The starting design is an antibody Fv that sits across a helix, a loop and a strand of its target, a bacterial large polyvalent protein associated domain-containing protein.

Target sequence, possibly a single domain: MTLNHVQERLINELMDYARKEYPEIRLGEITDSPSSSDHVWVIIKGIDWDDDDRVTDFTEYMSGKQEDVLVEYGYPISLMPVSMQ

Starting design: VH: EVQLQESGPSLVKPSQTLSLTCSVTGDAVSNDVWSWIRKFPGNKLEYMGYIAKTGSTEYHPSLKSRISITRDTSKNQHYLQLSSVTTEDTATYYCANYGLDYWGEGTLVTVSA VL: DIVLTQSPATLSVTPGDSVSLSCRASQSVYNLLHWYQQKSHESPRLLIKYASESISGIPSRFSGSGSGTDFTLSINSVETEDFGMYFCQQDYEFPDTFGGGTKLEIK

Predicted starting complex, target first:
């Protein structure tokens, strides 16, 4: 998957925002959404993601920022806290 | 403004435990993730490990058996302990936040008989 | 561990020269590559994050480029205060690692 420079900057901004509350996270991989090739998924590792409440907390924390990026720049980007064994 | 200051002995004998304190001002120690980094003679930097907001830690694999990073929220400090030191542990030790954009002044620790 | 190889080891220049410092990673770190300056008797200072993003308070003569495995720090018109050590650092994969450094010195 190839990203343009605007997408790279926005991913960095989202990572910085995430690391303010989850500073131990690491970038896993960057891929398309299964349902939309325009939607970028940034896979996140470094935390035990088996707890559904923890996944919900992360998702709620990120939702506003991800929506702001979409509204202002038109790029759908989500940080995805999935288990990566 | 966040400020970090290392303190501890400048000379430690081989086989002893190196113990350093990082004093944090301008933020609560519980509000961030705190790192220890050391710089060896010859300008080689090594990321030693961190303590997360939860109190959990992750350590460089080569140090796992002898390193401990802890904190005391009442004193607003975090600590490095490195056991069984040798002359190869002689370095300048820095504390920093996780993002490595705030660093302490560093403290030189010499391991010598 | 991801190895970061910096070149050259030493770069001798006259103030006013423009220079480029190289950092090469042993595997892709995407853009999770950051640059630090360390002057004599000082702590490291973050210059550039995410390969190319500027940091508030850092002179605009510092810029970064690259992605994946090949990264460059550029200094346009070196000033006398710029002499010292420069390190790259990756935080893509734990443990974080640093390059061996480039010493920028007066010719």
């Amino acid at each position: 998957m190839t990203l343009n420079h605007v997408q790279e900057r926005l991913i960095n901004e989202l990572m910085d925002y995430a690391r303010k509350e989850y500073p131990e996270i690491r970038l896993g991989e960057i891929t398309d959404s299964p349902s939309s090739s325009d939607h970028v998924w940034v896979i996140i590792k470094g935390i035990d993601w088996d707890d559904d409440d923890r996944v919900t907390d992360f998702t709620e924390y990120m939702s506003g920022k991800q929506e702001d990026v979409l509204v202002e720049y038109g790029y759908p980007i989500s940080l995805m806290p999935v288990s990566m064994q | 403004e966040v400020q970090l200051q290392e303190s501890g002995p400048s000379l430690v004998k081989p086989s002893q435990t190196l113990s350093l304190t990082c004093s944090v001002t301008g933020d609560a120690v519980s509000n961030d993730v705190w790192s220890w980094i050391r710089k060896f003679p010859g300008n080689k930097l090594e990321y030693m490990g961190y303590i997360a907001k939860t109190g959990s830690t992750e350590y460089h694999p080569s140090l796992k058996s002898r390193i401990s990073i802890t904190r005391d929220t009442s004193k607003n400090q975090h600590y490095l302990q490195l056991s069984s030191v040798t002359t190869e542990d002689t370095a300048t030790y820095y504390c920093a936040n996780y993002g490595l954009d705030y660093w302490g002044e560093g403290t030189l620790v010499t391991v010598s008989a | 561990d991801i190895v970061l190889t910096q070149s050259p080891a030493t770069l001798s220049v006259t103030p006013g020269d423009s220079v480029s410092l190289s950092c090469r990673a042993s595997q892709s770190v995407y853009n999770l590559l950051h640059w630090y300056q360390q002057k004599s008797h000082e702590s490291p200072r973050l210059l550039i994050k995410y390969a190319s993003e500027s940091i508030s308070g850092i002179p605009s003569r510092f810029s970064g480029s690259g992605s994946g495995t090949d990264f460059t720090l550029s200094i346009n018109s070196v000033e006398t205060e710029d002499f010292g050590m420069y390190f790259c650092q990756q935080d893509y994969e734990f443990p974080d690692t640093f390059g061996g450094g480039t010493k920028l010195e007066i010719k």

Antibody residues carry H: for the heavy chain or L: for the light, and target residues have no prefix. Numbering is sequential along each chain. All structures and binding effects described here are computed, not measured.

The light chain meets Asn12, Asp16 and Arg19 on the helix and Arg26, Leu27 and Ile30 on the strand. The heavy chain gathers around Pro23 in the loop between them and reaches Lys20 and Glu21 at the helix's end. Each design makes its swaps on the template, the best design so far, and is compared with it. Swaps carry forward only when a design becomes the new template.

## Design 1: L:30

L:Tyr30→Ser replaces a CDR-L1 ring that rests on Leu27 and Ile30. Predicted affinity is far lower, and no reliable pose emerges. Serine is probably too small and polar to cover this hydrophobic patch on the strand.

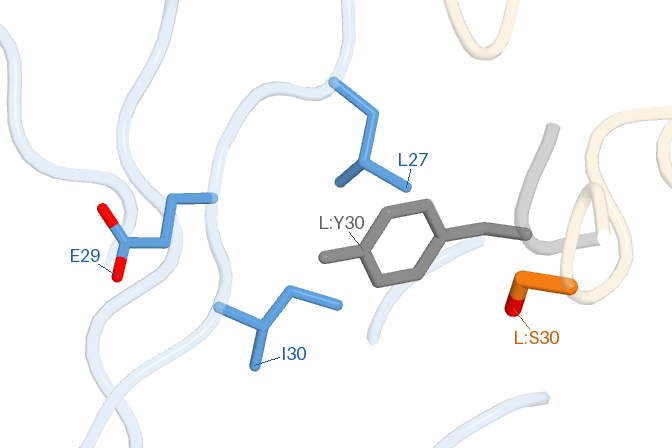
L:Tyr30→Ser, with the old side chain in gray, the new one in orange, and target residues Leu27, Glu29 and Ile30 in blue. These views use one predicted model apiece and draw its polar contacts as dashes; only those that persist from model to model count as bonds in the text.

## Design 2: L:92 and L:96

L:Tyr92→Asp + L:Asp96→Ser moves a negative charge within CDR-L3. The tyrosine lies against Leu27 and hydrogen-bonds to the Gly28 backbone, while L:Asp96 forms a salt bridge with Arg26. The design ranks about level with the template, which stays. L:Asp92 bonds to Arg26 through its own backbone, and L:Ser96 finds no lasting partner. Elsewhere, H:Asp32 reaches Lys20 and L:Tyr30 trades Ile30 for Gly28, so new contacts may offset the losses.

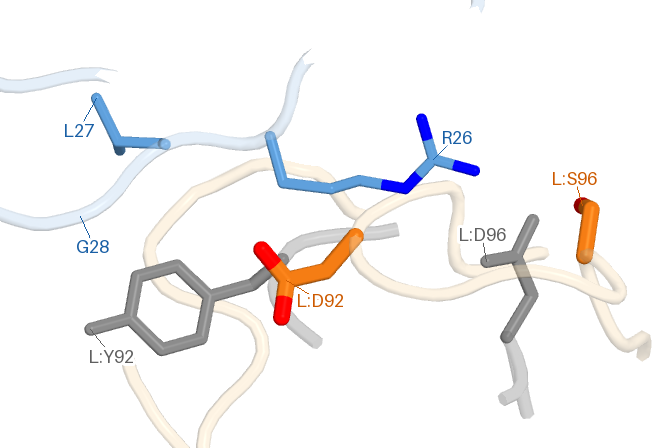
L:Tyr92→Asp + L:Asp96→Ser beside Arg26, Leu27 and Gly28.

## Design 3: H:98

H:Tyr98→Ile alters a CDR-H3 residue that touches Arg19 and Pro23 and hydrogen-bonds to Arg26 and the Pro23 backbone. Predicted affinity is essentially unchanged, and the template is kept. Isoleucine contacts Pro23 and Glu24, while H:Lys53 adds contacts with Pro23 and the Glu21 backbone. The tyrosine's hydrogen bonds appear dispensable when Pro23 stays covered.

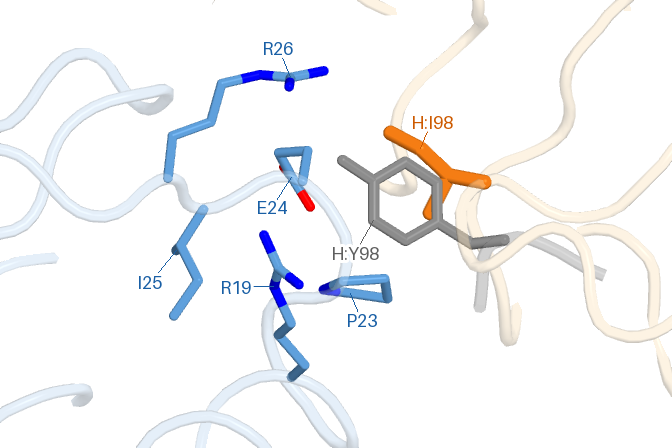
H:Tyr98→Ile with Arg19 and the stretch from Pro23 to Arg26.

## Design 4: L:31

L:Asn31→Arg exchanges a short amide, hydrogen-bonded to Asn12, for a long cation. This design ranks far lower. It cannot be placed on the target with confidence, so poor accommodation of a larger side chain beside the helix is only a possible cause.

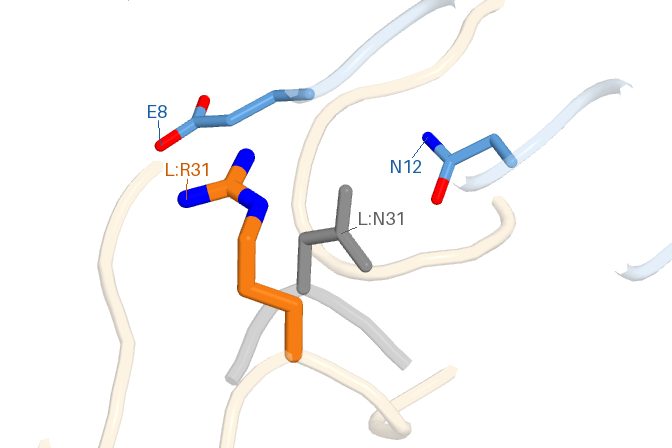
L:Asn31→Arg near Glu8 and Asn12.

## Design 5: L:49 and L:50

L:Lys49→Arg + L:Tyr50→Lys changes two partners of Asp16. The framework lysine forms a salt bridge with it, and the CDR-L2 tyrosine hydrogen-bonds to it while lying over both Asp16 and Asn12. The result is a much lower predicted affinity, with no dependable pose. Extra positive charge apparently cannot replace the original fit, though either swap could be responsible.

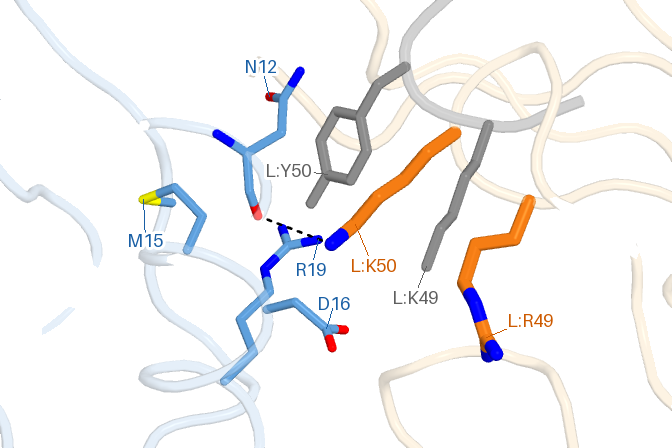
L:Lys49→Arg + L:Tyr50→Lys facing Asn12, Met15, Asp16 and Arg19.

## Design 6: L:91

L:Asp91→Glu adds one methylene to the acid that pairs with Arg19. The design ranks far lower, and its placement is uncertain. Since the charge is conserved, the site probably depends on the exact reach of the carboxylate.

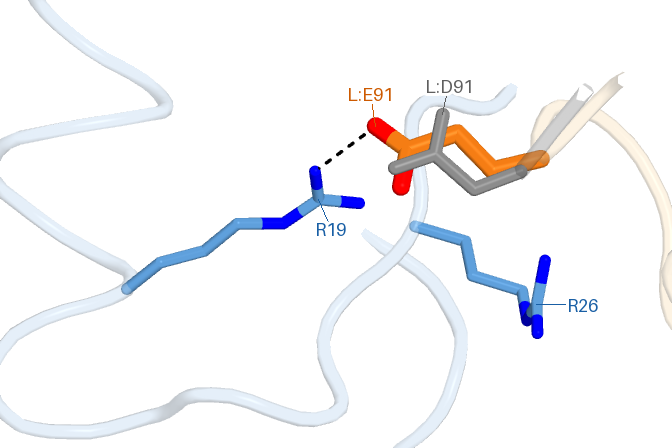
L:Asp91→Glu with Arg19 and Arg26.

## Design 7: H:98 and L:30

H:Tyr98→Leu + L:Tyr30→Ser removes two rings, the first contacting Arg19, Pro23 and Arg26, the second Leu27 and Ile30. Predicted affinity is far lower, and the complex has no well-defined arrangement. The serine swap causes a large drop by itself in design 1, so little can be inferred about the leucine.

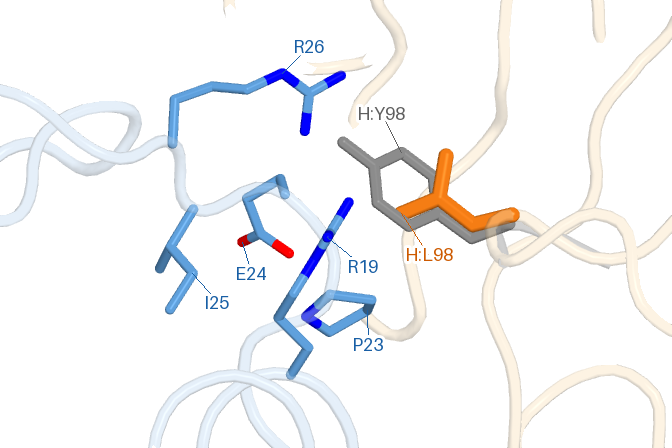
H:Tyr98→Leu, overlaid on the template's pose, near Arg19, Pro23 and Arg26.

## Design 8: H:98 and L:92

H:Tyr98→His + L:Tyr92→Phe keeps a ring at both sites. The heavy-chain tyrosine touches Arg19 and Pro23 and bonds to Arg26 and the Pro23 backbone; the light-chain one covers Leu27 and bonds to the Gly28 backbone. The pair ranks higher and becomes the template. H:His98 stays on Pro23 and L:Phe92 on Leu27, without those hydrogen bonds. Perhaps the hydroxyls do not repay the cost of leaving water, but neither swap can be credited alone.

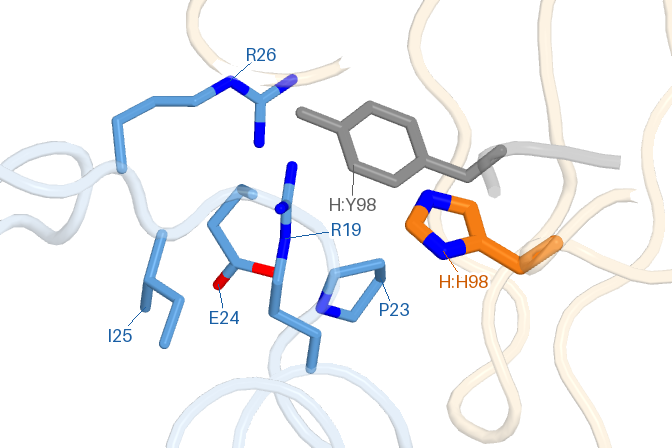
H:Tyr98→His with Arg19 and residues Pro23 to Arg26.

## Design 9: L:31 and L:53

L:Asn31→Tyr + L:Glu53→Asp replaces two hydrogen-bond partners of Asn12. Predicted affinity comes out lower. L:Tyr31 lies on Glu8 and Asn12 and bonds to Glu8, and L:Asp53 forms a salt bridge with Arg9. Meanwhile L:Tyr50 loses its bond to Asp16, and heavy-chain contacts shift around the loop. The gains earlier along the helix seem not to compensate for the bonds given up.

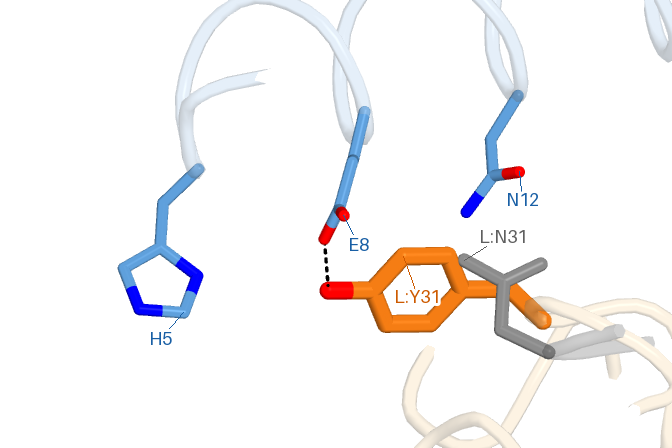
L:Asn31→Tyr beside His5, Glu8 and Asn12.

## Design 10: L:94

L:Phe94→Tyr adds a hydroxyl to a CDR-L3 ring that only grazes Arg26. The design ranks far lower and yields no trustworthy pose. So faint a contact does not explain the loss.

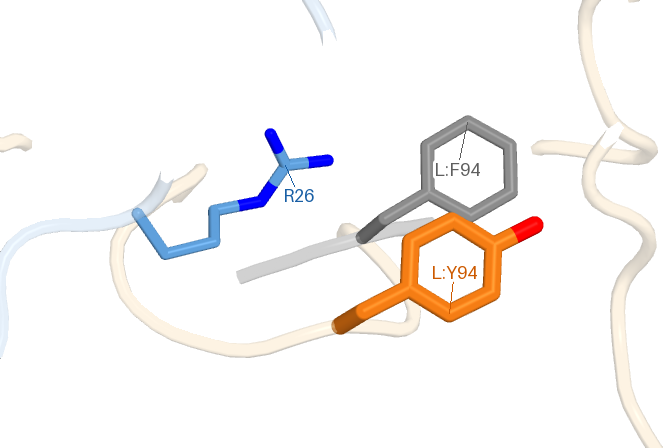
L:Phe94→Tyr next to Arg26.

## Design 11: H:31 and L:31

H:Asn31→Gln + L:Asn31→Gln lengthens two amides, the first just brushing Lys20 and the second bonded to Asn12. Together they give a lower predicted affinity. H:Gln31 makes no stable contact, L:Gln31 leans on Glu8 instead of bonding to Asn12, and L:Phe94 settles against Arg26. This fits a preference for a short side chain at L:31, although the heavy-chain swap may contribute.

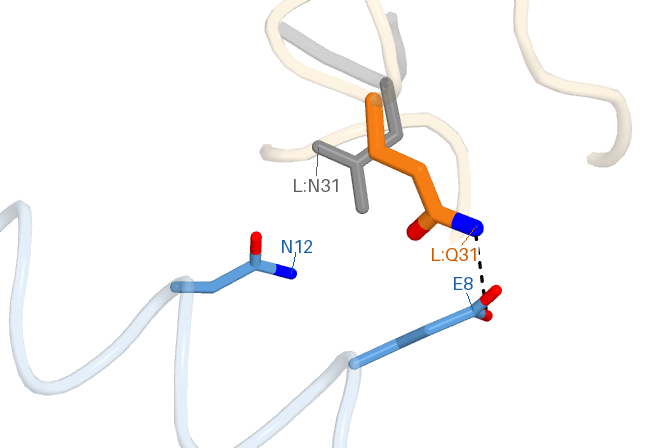
L:Asn31→Gln with Glu8 and Asn12.

## Design 12: H:98 and L:32

In H:His98→Leu + L:Leu32→Val, the outgoing histidine rests on Pro23, and the outgoing leucine, in this template, scarcely reaches Arg19. Predicted affinity is far higher, making this the new template. H:Leu98 lies against both Arg19 and Pro23, L:Val32 has no persistent target contact, and L:Asn31 loses its bond to Asn12. Leucine plausibly suits the proline ring and the arginine's hydrocarbon stem, while valine may relieve crowding. Their contributions cannot be separated.

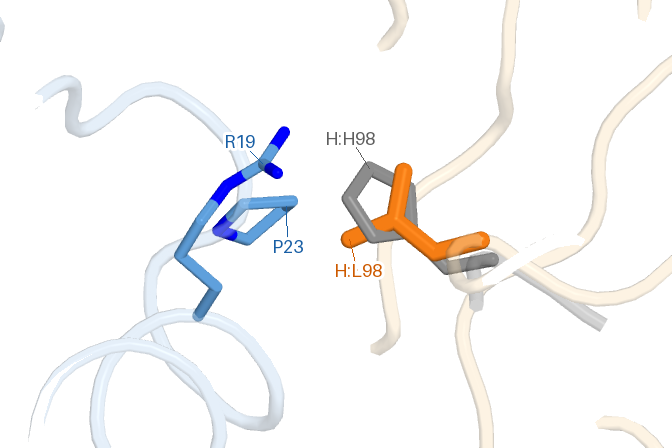
H:His98→Leu beside Arg19 and Pro23.

## Design 13: L:32

L:Val32→Trp puts the largest side chain where valine makes no regular contact with the target. It ranks far lower, without a convincing pose. There is probably too little room here for an indole.

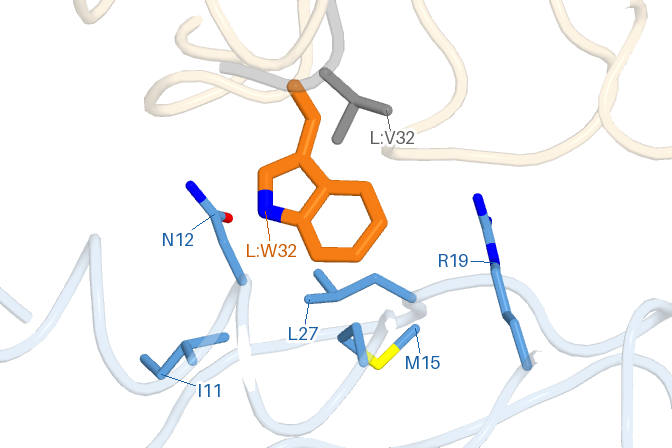
L:Val32→Trp among Ile11, Asn12, Met15, Arg19 and Leu27.

## Design 14: H:53 and L:92

H:Lys53→Asn + L:Phe92→Val shortens two side chains. The CDR-H2 lysine runs along Lys20 and Glu21, forming a salt bridge with the latter, and the phenylalanine covers Leu27. Predicted affinity is much lower. H:Asn53 keeps only a hydrogen bond to Glu21, and L:Val92 merely skims Arg26, Leu27 and Lys45. L:Tyr30 also leaves Ile30 and bonds to the Gly28 backbone. The lost charge pair, the thinner cover on the strand, or both may account for the drop.

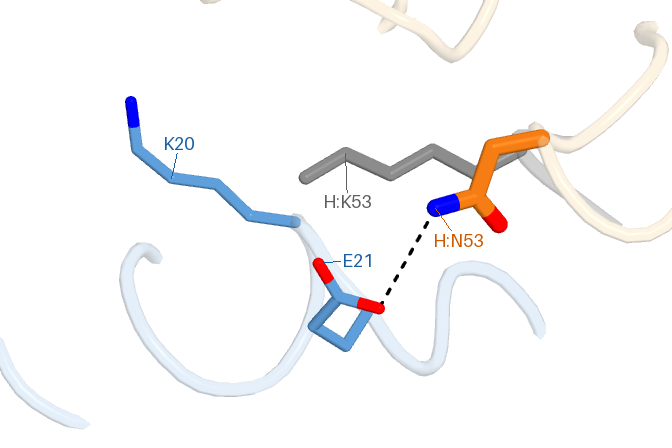
H:Lys53→Asn near Lys20 and Glu21.

## Design 15: H:99

H:Gly99→Phe adds a side chain at a CDR-H3 position with no consistent target contact. The design ranks higher and takes over as template. The ring lies across Asp16, Arg19 and Lys20, while Lys20 loses a salt bridge with H:Asp32 and its contact with H:Lys53. Burying this face of the helix appears to outweigh those losses.

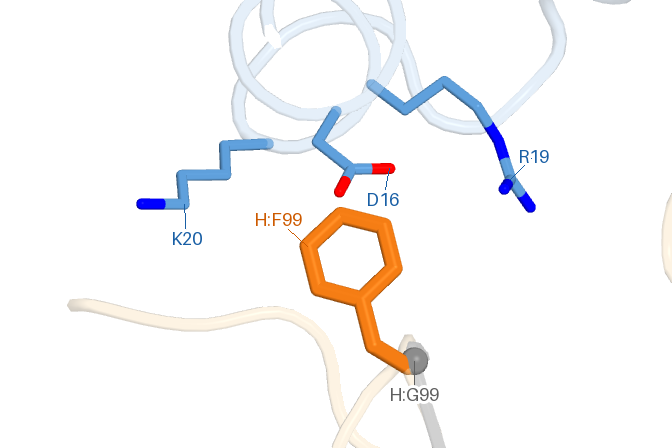
H:Gly99→Phe with Asp16, Arg19 and Lys20.

## Design 16: H:33 and H:98

H:Val33→Gly + H:Leu98→His changes two aliphatic residues on Pro23, of which the leucine also touches Arg19. A far lower predicted affinity follows. Glycine makes no sustained contact, while histidine stays on Pro23 and hydrogen-bonds to its backbone and to Arg19. H:Tyr50 picks up Glu24. The added polar bonds seem a poor exchange for nonpolar enclosure of the proline, though each swap's share is unknown.

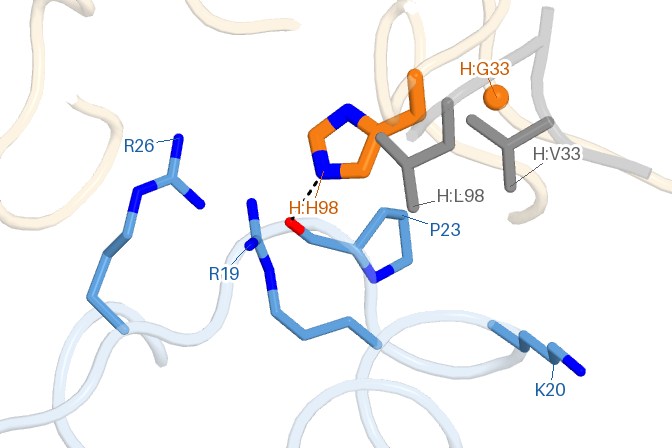
H:Val33→Gly + H:Leu98→His around Arg19, Lys20, Pro23 and Arg26.

## Design 17: L:94

L:Phe94→Glu places an acid where the ring lightly touches Arg26. The design ranks far lower, and no pose is clear enough to show a salt bridge. Since tyrosine also fares badly, a wholly nonpolar ring may be needed to support the antibody's own loops, something the target contacts cannot establish.

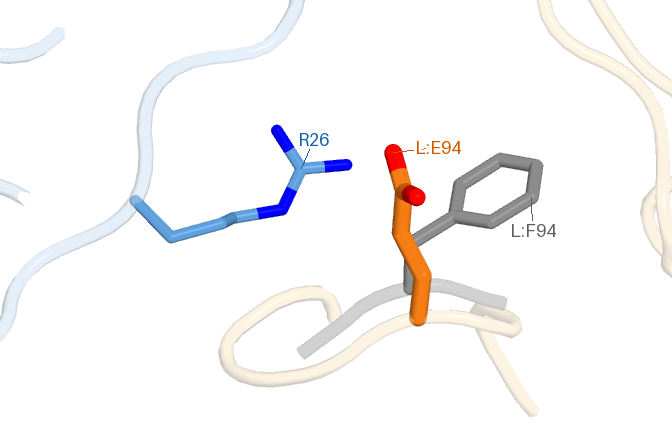
L:Phe94→Glu, overlaid on the template's pose, beside Arg26.

## Design 18: L:50

L:Tyr50→Trp enlarges the ring that covers Asn12 and Asp16 and hydrogen-bonds to Asp16. Predicted affinity is lower. Tryptophan keeps these interactions and adds Met15, and L:Val32 now reaches Leu27, so the contacts leave the decline unexplained.

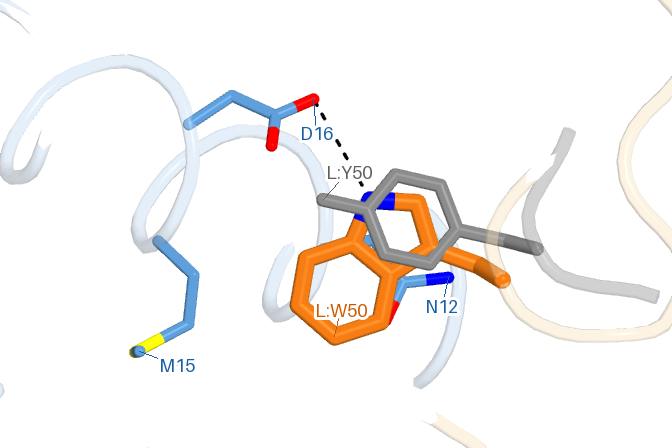
L:Tyr50→Trp against Asn12, Met15 and Asp16.

## What the target wants

Design 15 is the best overall and ranks far higher than the start, from which it differs by H:Tyr98→Leu + H:Gly99→Phe + L:Leu32→Val + L:Tyr92→Phe. Its modelled interface is well defined.

Final design: VH: EVQLQESGPSLVKPSQTLSLTCSVTGDAVSNDVWSWIRKFPGNKLEYMGYIAKTGSTEYHPSLKSRISITRDTSKNQHYLQLSSVTTEDTATYYCANLFLDYWGEGTLVTVSA VL: DIVLTQSPATLSVTPGDSVSLSCRASQSVYNVLHWYQQKSHESPRLLIKYASESISGIPSRFSGSGSGTDFTLSINSVETEDFGMYFCQQDFEFPDTFGGGTKLEIK

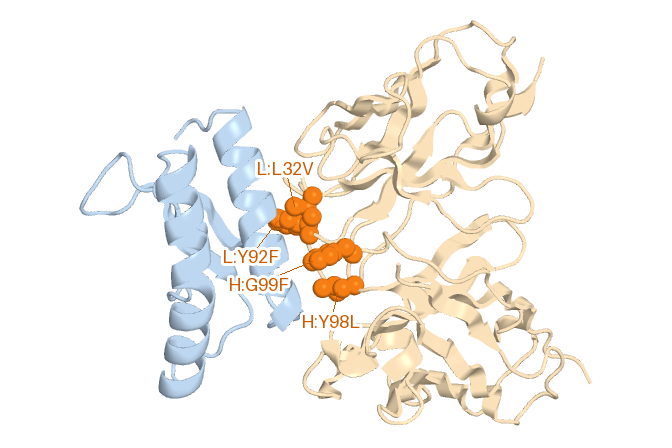
The whole final complex, with the target in pale blue, the antibody in pale orange and the side chains that differ from the start as orange spheres.

The predictions favor nonpolar cover over the end of the helix and the adjoining loop: valine at H:33 and leucine at H:98 on Pro23, joined by H:Tyr50 and H:Ala52, and phenylalanine at H:99 across Asp16, Arg19 and Lys20. Of the retained swaps, only H:Gly99→Phe shows its benefit in isolation. On the strand, aromatic rings at L:30 and L:92 cover Leu27, with the firmer case for L:Tyr30, which also reaches Ile30.

Among polar contacts, the predictions favor a short acid at L:91 for Arg19 and tyrosine at L:50 for Asn12 and Asp16. The best design also pairs H:Lys53 with Glu21, L:Glu53 with Asn12 and L:Asp96 with Arg26, although design 2 gives up the last of these at no evident net cost.

The changes to avoid, on this computed evidence, are stripping nonpolar cover from Pro23 or the Leu27–Ile30 patch, enlarging L:31, L:32, L:50 or L:91, and adding polarity at L:Phe94. Extra hydrogen bonds or a nearby opposite charge are no assurance of higher predicted affinity, and a residue that hardly meets the target may still tolerate little change.